Q: The target is a catechol 2,3-dioxygenase-like lactoylglutathione lyase family enzyme from Alphaproteobacteria: MKRAFTNILTDDVDGTASFYESLLGLRRSGDFGWFVLLAHPDMPAFELGVLDNSHETIPSGHDALPGGTMLTFVVDAVEAIHKTASELGVEIVQAPTDLSYGQRRVLLRDPNGTLVDVSAPIR

The starting binder is an antibody Fv: VH: QVQLVQSGAEVKKPGASVKVSCKASGYTSTDNHAHWVRQAPGQGLEWMGYITVSIGITKYAPRLQDRVTMTRDTSTSTVYMELSSLRSEDTAVYYCARQDRKDRLYWGQGTTVTVSS VL: DVVMTQSPLSLPVTLGQPASISCKSSQSVPKIMGITMLNWFQQRPGQSPRRLIKWASKRDSGVPDRFSGSGSGTDFTLKISRVEAEDVGVYYCMQYGLLSWTFGQGTRLEIK

Predicted structure:
Amino acid sequence: MKRAFTNILTDDVDGTASFYESLLGLRRSGDFGWFVLLAHPDMPAFELGVLDNSHETIPSGHDALPGGTMLTFVVDAVEAIHKTASELGVEIVQAPTDLSYGQRRVLLRDPNGTLVDVSAPIR
Amino acid sequence: QVQLVQSGAEVKKPGASVKVSCKASGYTSTDNHAHWVRQAPGQGLEWMGYITVSIGITKYAPRLQDRVTMTRDTSTSTVYMELSSLRSEDTAVYYCARQDRKDRLYWGQGTTVTVSS
Amino acid sequence: DVVMTQSPLSLPVTLGQPASISCKSSQSVPKIMGITMLNWFQQRPGQSPRRLIKWASKRDSGVPDRFSGSGSGTDFTLKISRVEAEDVGVYYCMQYGLLSWTFGQGTRLEIK
């Protein structure tokens, strides 16, 4: 295996990429218009793809927006991200909540309906 | 049919600025990148940068990054490239190029900018 | 920095004969989901550039089938199977880089 990453299929590549850039500090490590590759400077092996669902290499009938997935990002503290999400009008599915497995979590929804779990260790 | 129409030719003095416009008509998506490419007389193509038309994120060629600004007006389907502190070597034809969601690529007719003392 | 080097820089060709243009990249051209991000452009005299080939080998819409592209990694080739008078112009390879475009220096095709 040489490389692996998730692609978010979307009809709004720039808007989707901007969501992750603005809230999570991801940066475009590649940008081809129909495809954006996101990275984080502190995690050089991490990649997240944002792919136009109208691209000709996507088979007919497989262009649906994402469903049945949740993306999880572990950060130092969730409150700044929660504040930024509120200011940007991002859908907050669940406000910051301490969970039984030792994480404080805020649940967001990206522009395509994907759940985004931003969590920090309690303490 | 998609057409990109650029603003007319400009003659400028060294130290001035120029702003070139590129207006899209036809079924052009606003969700695409607009690239700018210039060509000095007798020379090859030089990529200057792009702007994401929908949200206005820019990326500039490092050689030009301190002097170039790209903007857009989505209400008129127009993108702009401004180059400041002009020098004689900035004399070129400036092209806009726009890539749509279907990975189709369209070019404007080019805008001649002449910088002379 | 990526450098795209074309050869030859000047290519005189007899009408009806084949032509071949080489493009070499200083670094491996990005491959994104199996797609090689290498394009070829034609610029006829007095005209804007026009994309001929995308993804190293796929002809753009409306491009005659006498044009073909091939190659991978660092070495790429544009071929014209039978040169016509309308093919006069300058040909550029371009790497669609991760955050930028990089053009080759161009190959001027002329009829002998």
């Amino acid at each position: 295996m040489k490389r692996a990453f998730t692609n978010i299929l979307t009809d709004d590549v720039d808007g989707t990429a901007s969501f992750y850039e603005s809230l999570l500090g991801l940066r475009r490590s590649g940008d081809f218009g129909w495809f954006v590759l996101l990275a984080h400077p502190d995690m050089p092996a991490f990649e997240l793809g944002v792919l136009d669902n109208s691209h000709e290499t996507i088979p007919s009938g497989h262009d649906a927006l994402p469903g049945g997935t949740m993306l999880t990002f572990v950060v130092d503290a969730v409150e700044a991200i929660h504040k930024t999400a509120s200011e940007l009008g991002v859908e907050i599915v669940q406000a910051p909540t301490d969970l039984s497995y030792g994480q404080r979590r805020v649940l967001l929804r990206d522009p395509n309906g994907t759940l985004v779990d931003v969590s920090a260790p309690i303490r | 049919q998609v057409q990109l129409v650029q603003s007319g030719a400009e003659v400028k003095k060294p130290g001035a600025s120029v702003k070139v416009s590129c207006k899209a008509s036809g079924y052009t998506s606003t969700d695409n990148h607009a690239h700018w490419v210039r060509q000095a007389p007798g020379q090859g193509l030089e990529w200057m940068g792009y702007i994401t038309v929908s949200i206005g994120i820019t990326k500039y060629a490092p050689r030009l990054q301190d002097r170039v600004t790209m903007t857009r007006d989505t209400s008129t389907s127009t993108v702009y490239m401004e180059l400041s502190s002009l020098r004689s070597e900035d004399t070129a034809v400036y092209y806009c190029a726009r890539q749509d969601r279907k990975d189709r690529l369209y070019w404007g007719q080019g805008t001649t900018v002449t910088v002379s003392s | 920095d990526v450098v795209m080097t074309q050869s030859p820089l000047s290519l005189p060709v007899t009408l009806g004969q084949p032509a071949s243009i080489s493009c070499k990249s200083s670094q491996s051209v990005p491959k994104i989901m199996g797609i090689t991000m290498l394009n070829w452009f034609q610029q006829r005299p007095g005209q804007s550039p026009r994309r001929l080939i995308k993804w190293a080998s796929k002809r753009d819409s409306g491009v005659p089938d006498r044009f073909s592209g091939s190659g991978s990694g660092t070495d790429f080739t544009l071929k014209i199977s039978r040169v016509e008078a309308e093919d006069v112009g300058v040909y550029y390879c371009m790497q669609y880089g991760l955050l930028s475009w990089t053009f080759g220096q161009g190959t001027r095709l002329e009829i002998k």

With each chain numbered sequentially, where do they meet?

A: Structures and binding changes alike are computed here, not measured. The light chain covers target F32, W34 and F35, while light K54 and K58 form salt bridges with target E56. The heavy chain faces the target's acidic D11, D14, D31 and D52.

Q: What does light G97→Y do to the starting design?

A: It is predicted to diminish binding. This CDR-L3 glycine only grazes target D31 and F32. There may be no room for a ring, but the variant cannot be placed reliably, so the cause is uncertain. The start remains the current lead.

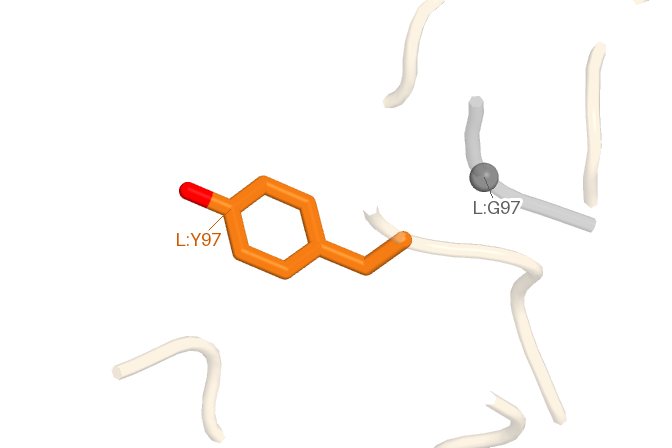
Light G97→Y is shown with the old residue gray and the new orange, and no target residue, blue in other close-ups, near enough to draw. Only one of the repeated predictions is pictured each time, with dashes for its possible hydrogen bonds; a bond that most other predictions lack is treated as absent in the text.

Q: How about heavy R101→S with light Y96→R?

A: Predicted binding is about the same, so neither is kept. In CDR-H3, the arginine lies against target D11, forms a salt bridge with D52 and hydrogen-bonds to N53. Serine contacts only target D52, through a hydrogen bond that may partly compensate. In CDR-L3, light R96 preserves tyrosine's packing and its hydrogen bond to the backbone of target F32.

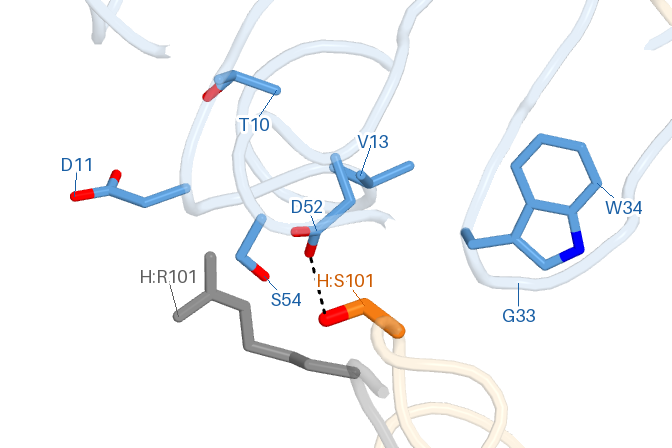
Heavy R101→S is shown near target D11, D52 and S54.

Q: And heavy R101→M alone?

A: Predicted binding is weaker, and the current lead stands. Methionine is long but cannot replace arginine's salt bridge to target D52. That is a plausible cause, although there is no dependable structure for this design.

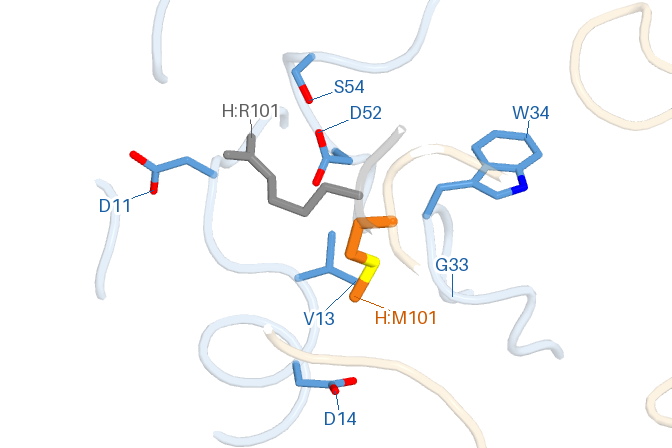
Heavy R101→M appears beside target D11, W34 and D52.

Q: What happens with light M37→L and L98→K?

A: The pair is predicted to diminish binding and is dropped. Light M37 in CDR-L1 rests against target F32 and W34. Light L98 in CDR-L3 contacts target G30 and F32 and shares a backbone hydrogen bond with target D31. Branching or charge might disturb this nonpolar packing, but the new arrangement is uncertain and neither substitution is isolated.

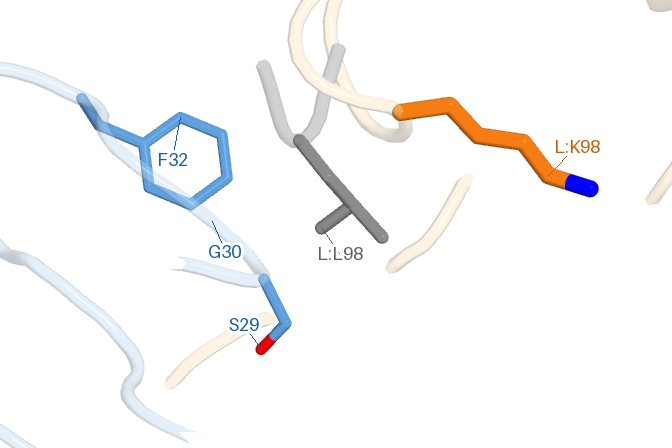
Light L98→K is drawn with target S29, G30 and F32.

Q: What about light I32→R?

A: This design has weaker predicted binding, so isoleucine stays. From CDR-L1 it nestles against target F32 and F35, rings that probably suit a compact hydrocarbon better than a long, charged side chain. Where the arginine would sit is unclear.

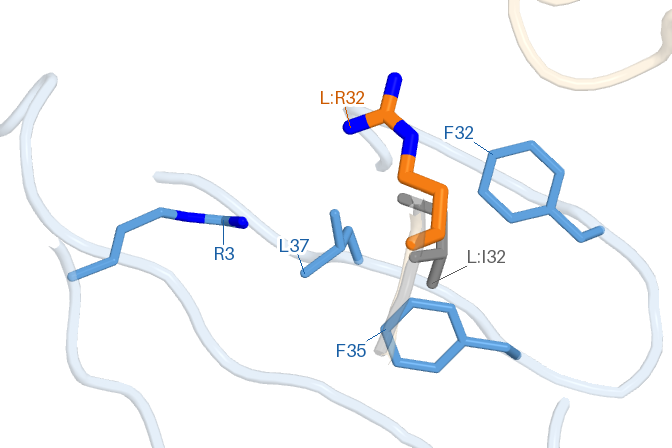
Light I32→R is shown with target R3, F32, F35 and L37.

Q: How does light L99→F fare?

A: It is predicted to boost binding, and this design becomes the current lead. Leucine in CDR-L3 touches target R28 and G30, whereas phenylalanine lies along the strand from target R28 through D31. The flat ring's broader coverage apparently outweighs the loss of heavy Y50's hydrogen bond to target D31.

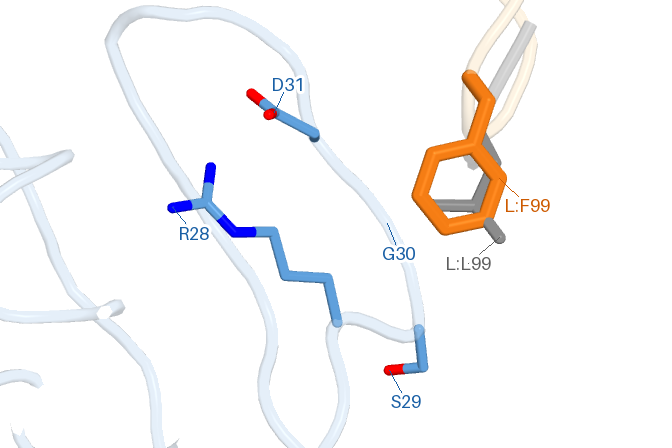
Light L99→F appears alongside target R28, S29, G30 and D31.

Q: What do light I32→V and I35→L do on that background?

A: They leave predicted binding essentially unchanged and are not carried forward. Valine keeps target F32 and F35 and adds W34. Light L35, also in CDR-L1, keeps target W34 and adds T57. Conservative swaps seem tolerated here, but extra contacts need not bring an advantage.

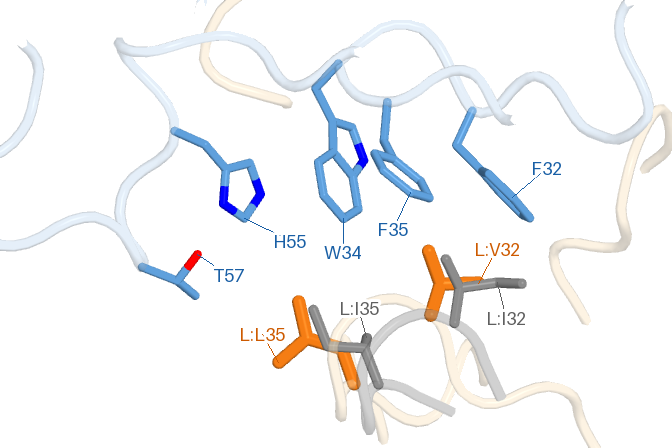
Light I32→V and I35→L are drawn with target F32, W34, F35 and T57.

Q: And light M33→L with Y96→E?

A: Predicted binding is stronger, and both join the current lead. Just before the substitution, light M33 in CDR-L1 contacts target N7 and F35. Leucine instead meets target F5, W34, F35 and L51, a hydrophobic cluster that may suit its branched shape.

Light E96 still touches target F32, but both this position and heavy Q99 lose hydrogen bonds to that residue's backbone. Heavy D103 also leaves target W34 and approaches the like-charged target E56. Leucine's packing could outweigh these apparent costs, though the pairing prevents assigning credit.

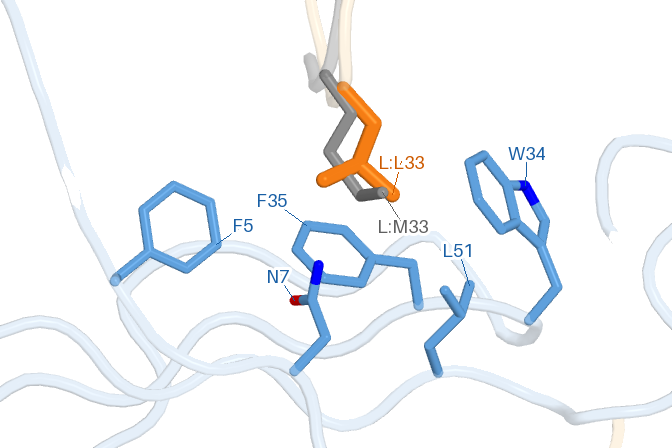
Light M33→L is shown among target F5, N7, W34, F35 and L51.

Q: What comes of heavy I57→Y with light I35→Q?

A: Together they are predicted to diminish binding, so the current lead holds. In CDR-H2, heavy I57 skims target R28, and tyrosine only brushes target R28 and D31. Light I35 has glancing contacts with target W34, H55 and T57, of which glutamine retains just the last. Light L33 also loses target F5. Thinner nonpolar packing may be responsible, even though heavy Y50 regains its hydrogen bond to target D31.

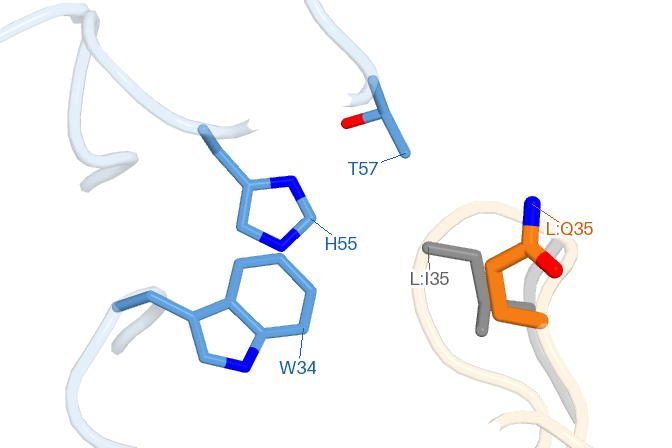
Light I35→Q appears with target W34, H55 and T57.

Q: How about light P30→L with I35→L?

A: This combination is predicted to boost binding and becomes the current lead. Proline in CDR-L1 has no consistent target contact, while light L30 reaches target F32. Light L35 turns glancing contacts into packing against target W34 and T57. Light E96 and L98 let go of target F32, and heavy D103 no longer sits close to target E56.

Better coverage of the aromatic patch and less repulsion may both help. Light I35→L makes little difference when paired with light I32→V, which hints at a role for light L30, but the backgrounds differ.

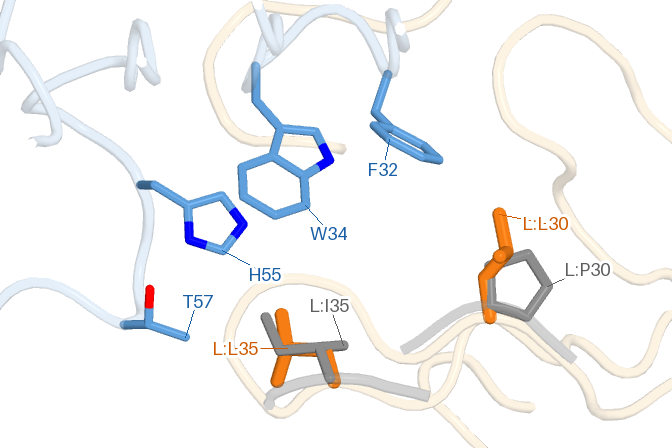
Light P30→L and I35→L are shown with target F32, W34, H55 and T57.

Q: What follows from heavy R101→P and light I32→L?

A: Weaker predicted binding, so both are set aside. Proline still touches target D52 but gives up the salt bridge, the hydrogen bond to target N53 and the contact with target D11. Light L32 adds target W34 to its existing partners, and heavy H33 gains a hydrogen bond to the backbone of target G33.

However, heavy I57, light L35 and light M37 lose packing against target R28, W34 and F32, respectively, and heavy D103 nears target E56 again. Lost polar bonding at heavy position 101 would fit the methionine result, but may be only part of the cause.

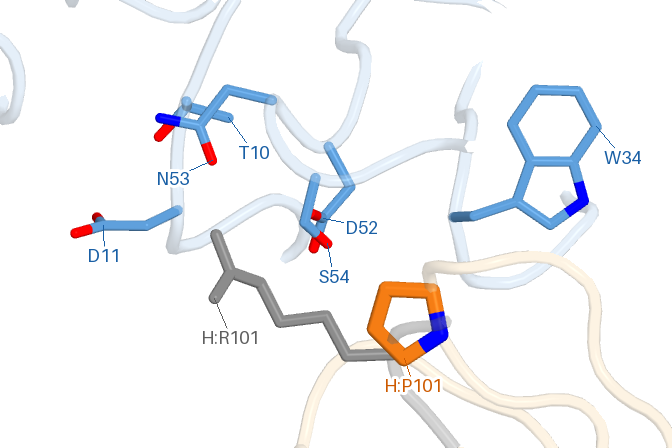
Heavy R101→P is drawn near target D11, D52 and N53.

Q: What about heavy T52→H with light W55→N?

A: Predicted binding is weaker, leaving the current lead in place. In CDR-H2, threonine grazes target D14, R28 and D31, whereas histidine packs against target D14 and hydrogen-bonds to it. In CDR-L2, tryptophan spans target H55, E56 and T57, while asparagine scarcely reaches target E56. Losing that broad ring may cost more than the new bond returns. Heavy I57 also loses target R28, light L30 loses target F32, and heavy D103 approaches target E56.

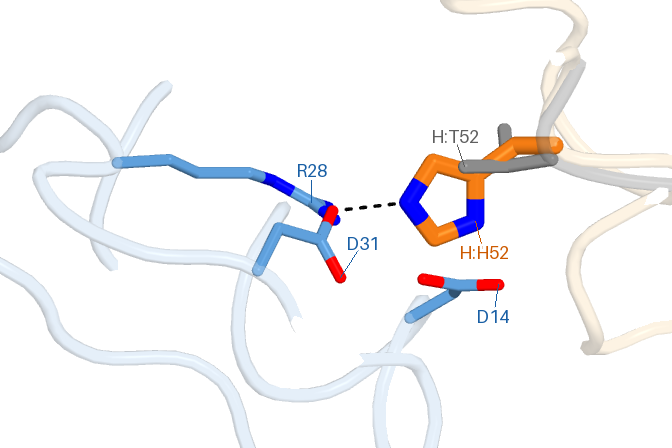
Heavy T52→H appears beside target D14, R28 and D31.

Q: And heavy H33→I with R101→K?

A: These are predicted to diminish binding sharply, and neither is kept. Histidine in CDR-H1 hydrogen-bonds to target D31 and lies against target D31 through G33; isoleucine retains only target G33. Lysine touches target D52 and hydrogen-bonds to the backbone of target D11, yet lacks arginine's salt bridge and its bond to target N53. Disrupting both polar anchors may explain the large drop, though their shares are unknown.

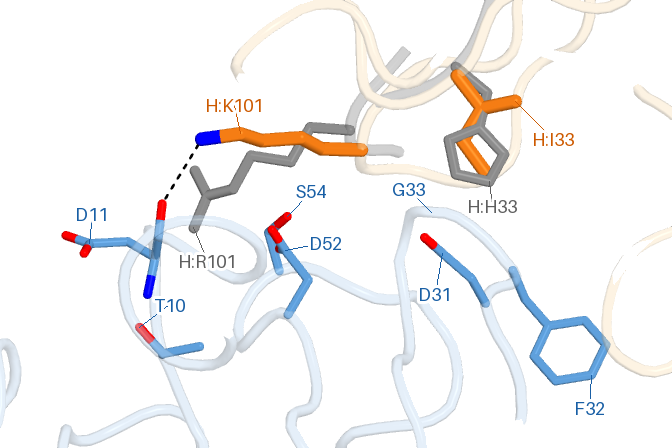
Heavy H33→I and R101→K are shown with target D11, D31, G33 and D52.

Q: What does heavy D31→K do?

A: Predicted binding hardly moves, so the current lead stays. This CDR-H1 aspartate has no stable target contact, while lysine forms a salt bridge with target D12. Perhaps the cost of shedding water and ordering a flexible side chain cancels the attraction.

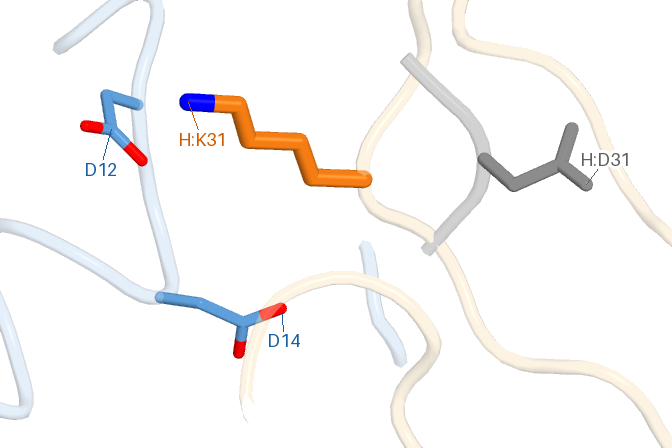
Heavy D31→K is drawn near target D12 and D14, with the old binder laid onto the new pose.

Q: Which design is best overall?

A: The one carrying light P30→L, M33→L, I35→L, Y96→E and L99→F: VH: QVQLVQSGAEVKKPGASVKVSCKASGYTSTDNHAHWVRQAPGQGLEWMGYITVSIGITKYAPRLQDRVTMTRDTSTSTVYMELSSLRSEDTAVYYCARQDRKDRLYWGQGTTVTVSS VL: DVVMTQSPLSLPVTLGQPASISCKSSQSVLKILGLTMLNWFQQRPGQSPRRLIKWASKRDSGVPDRFSGSGSGTDFTLKISRVEAEDVGVYYCMQEGLFSWTFGQGTRLEIK

Its predicted binding is far stronger than the start's, with moderate confidence in the modelled interface.

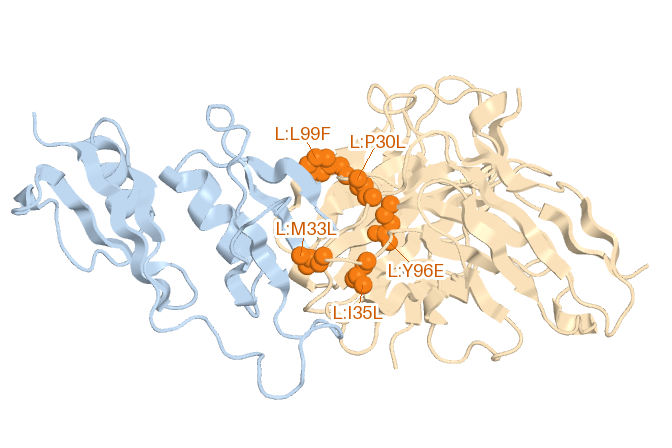
The whole complex shows the target in pale blue, the binder in pale orange and the side chains that differ from the start as orange spheres.

Q: What does this target want from a binder?

A: The predictions favor nonpolar side chains at light positions 30, 32, 33, 35 and 37 around target F32, W34 and F35. They also favor phenylalanine at light 99 along the target's R28 to D31 strand, the only gain traced to a single substitution.

Around that core, they favor keeping heavy H33 bonded to target D31 and a polar partner for target D52 at heavy 101, such as arginine or possibly serine. Light W55 supplies a broad ring, with light K54 and K58 pairing with target E56.

They argue against tyrosine at light 97, arginine at light 32 and methionine at heavy 101. Paired substitutions suggest more tentatively avoiding glutamine at light 35, lysine at light 98, and the loss of heavy H33 or light W55. An added salt bridge or hydrogen bond does not by itself ensure stronger predicted binding.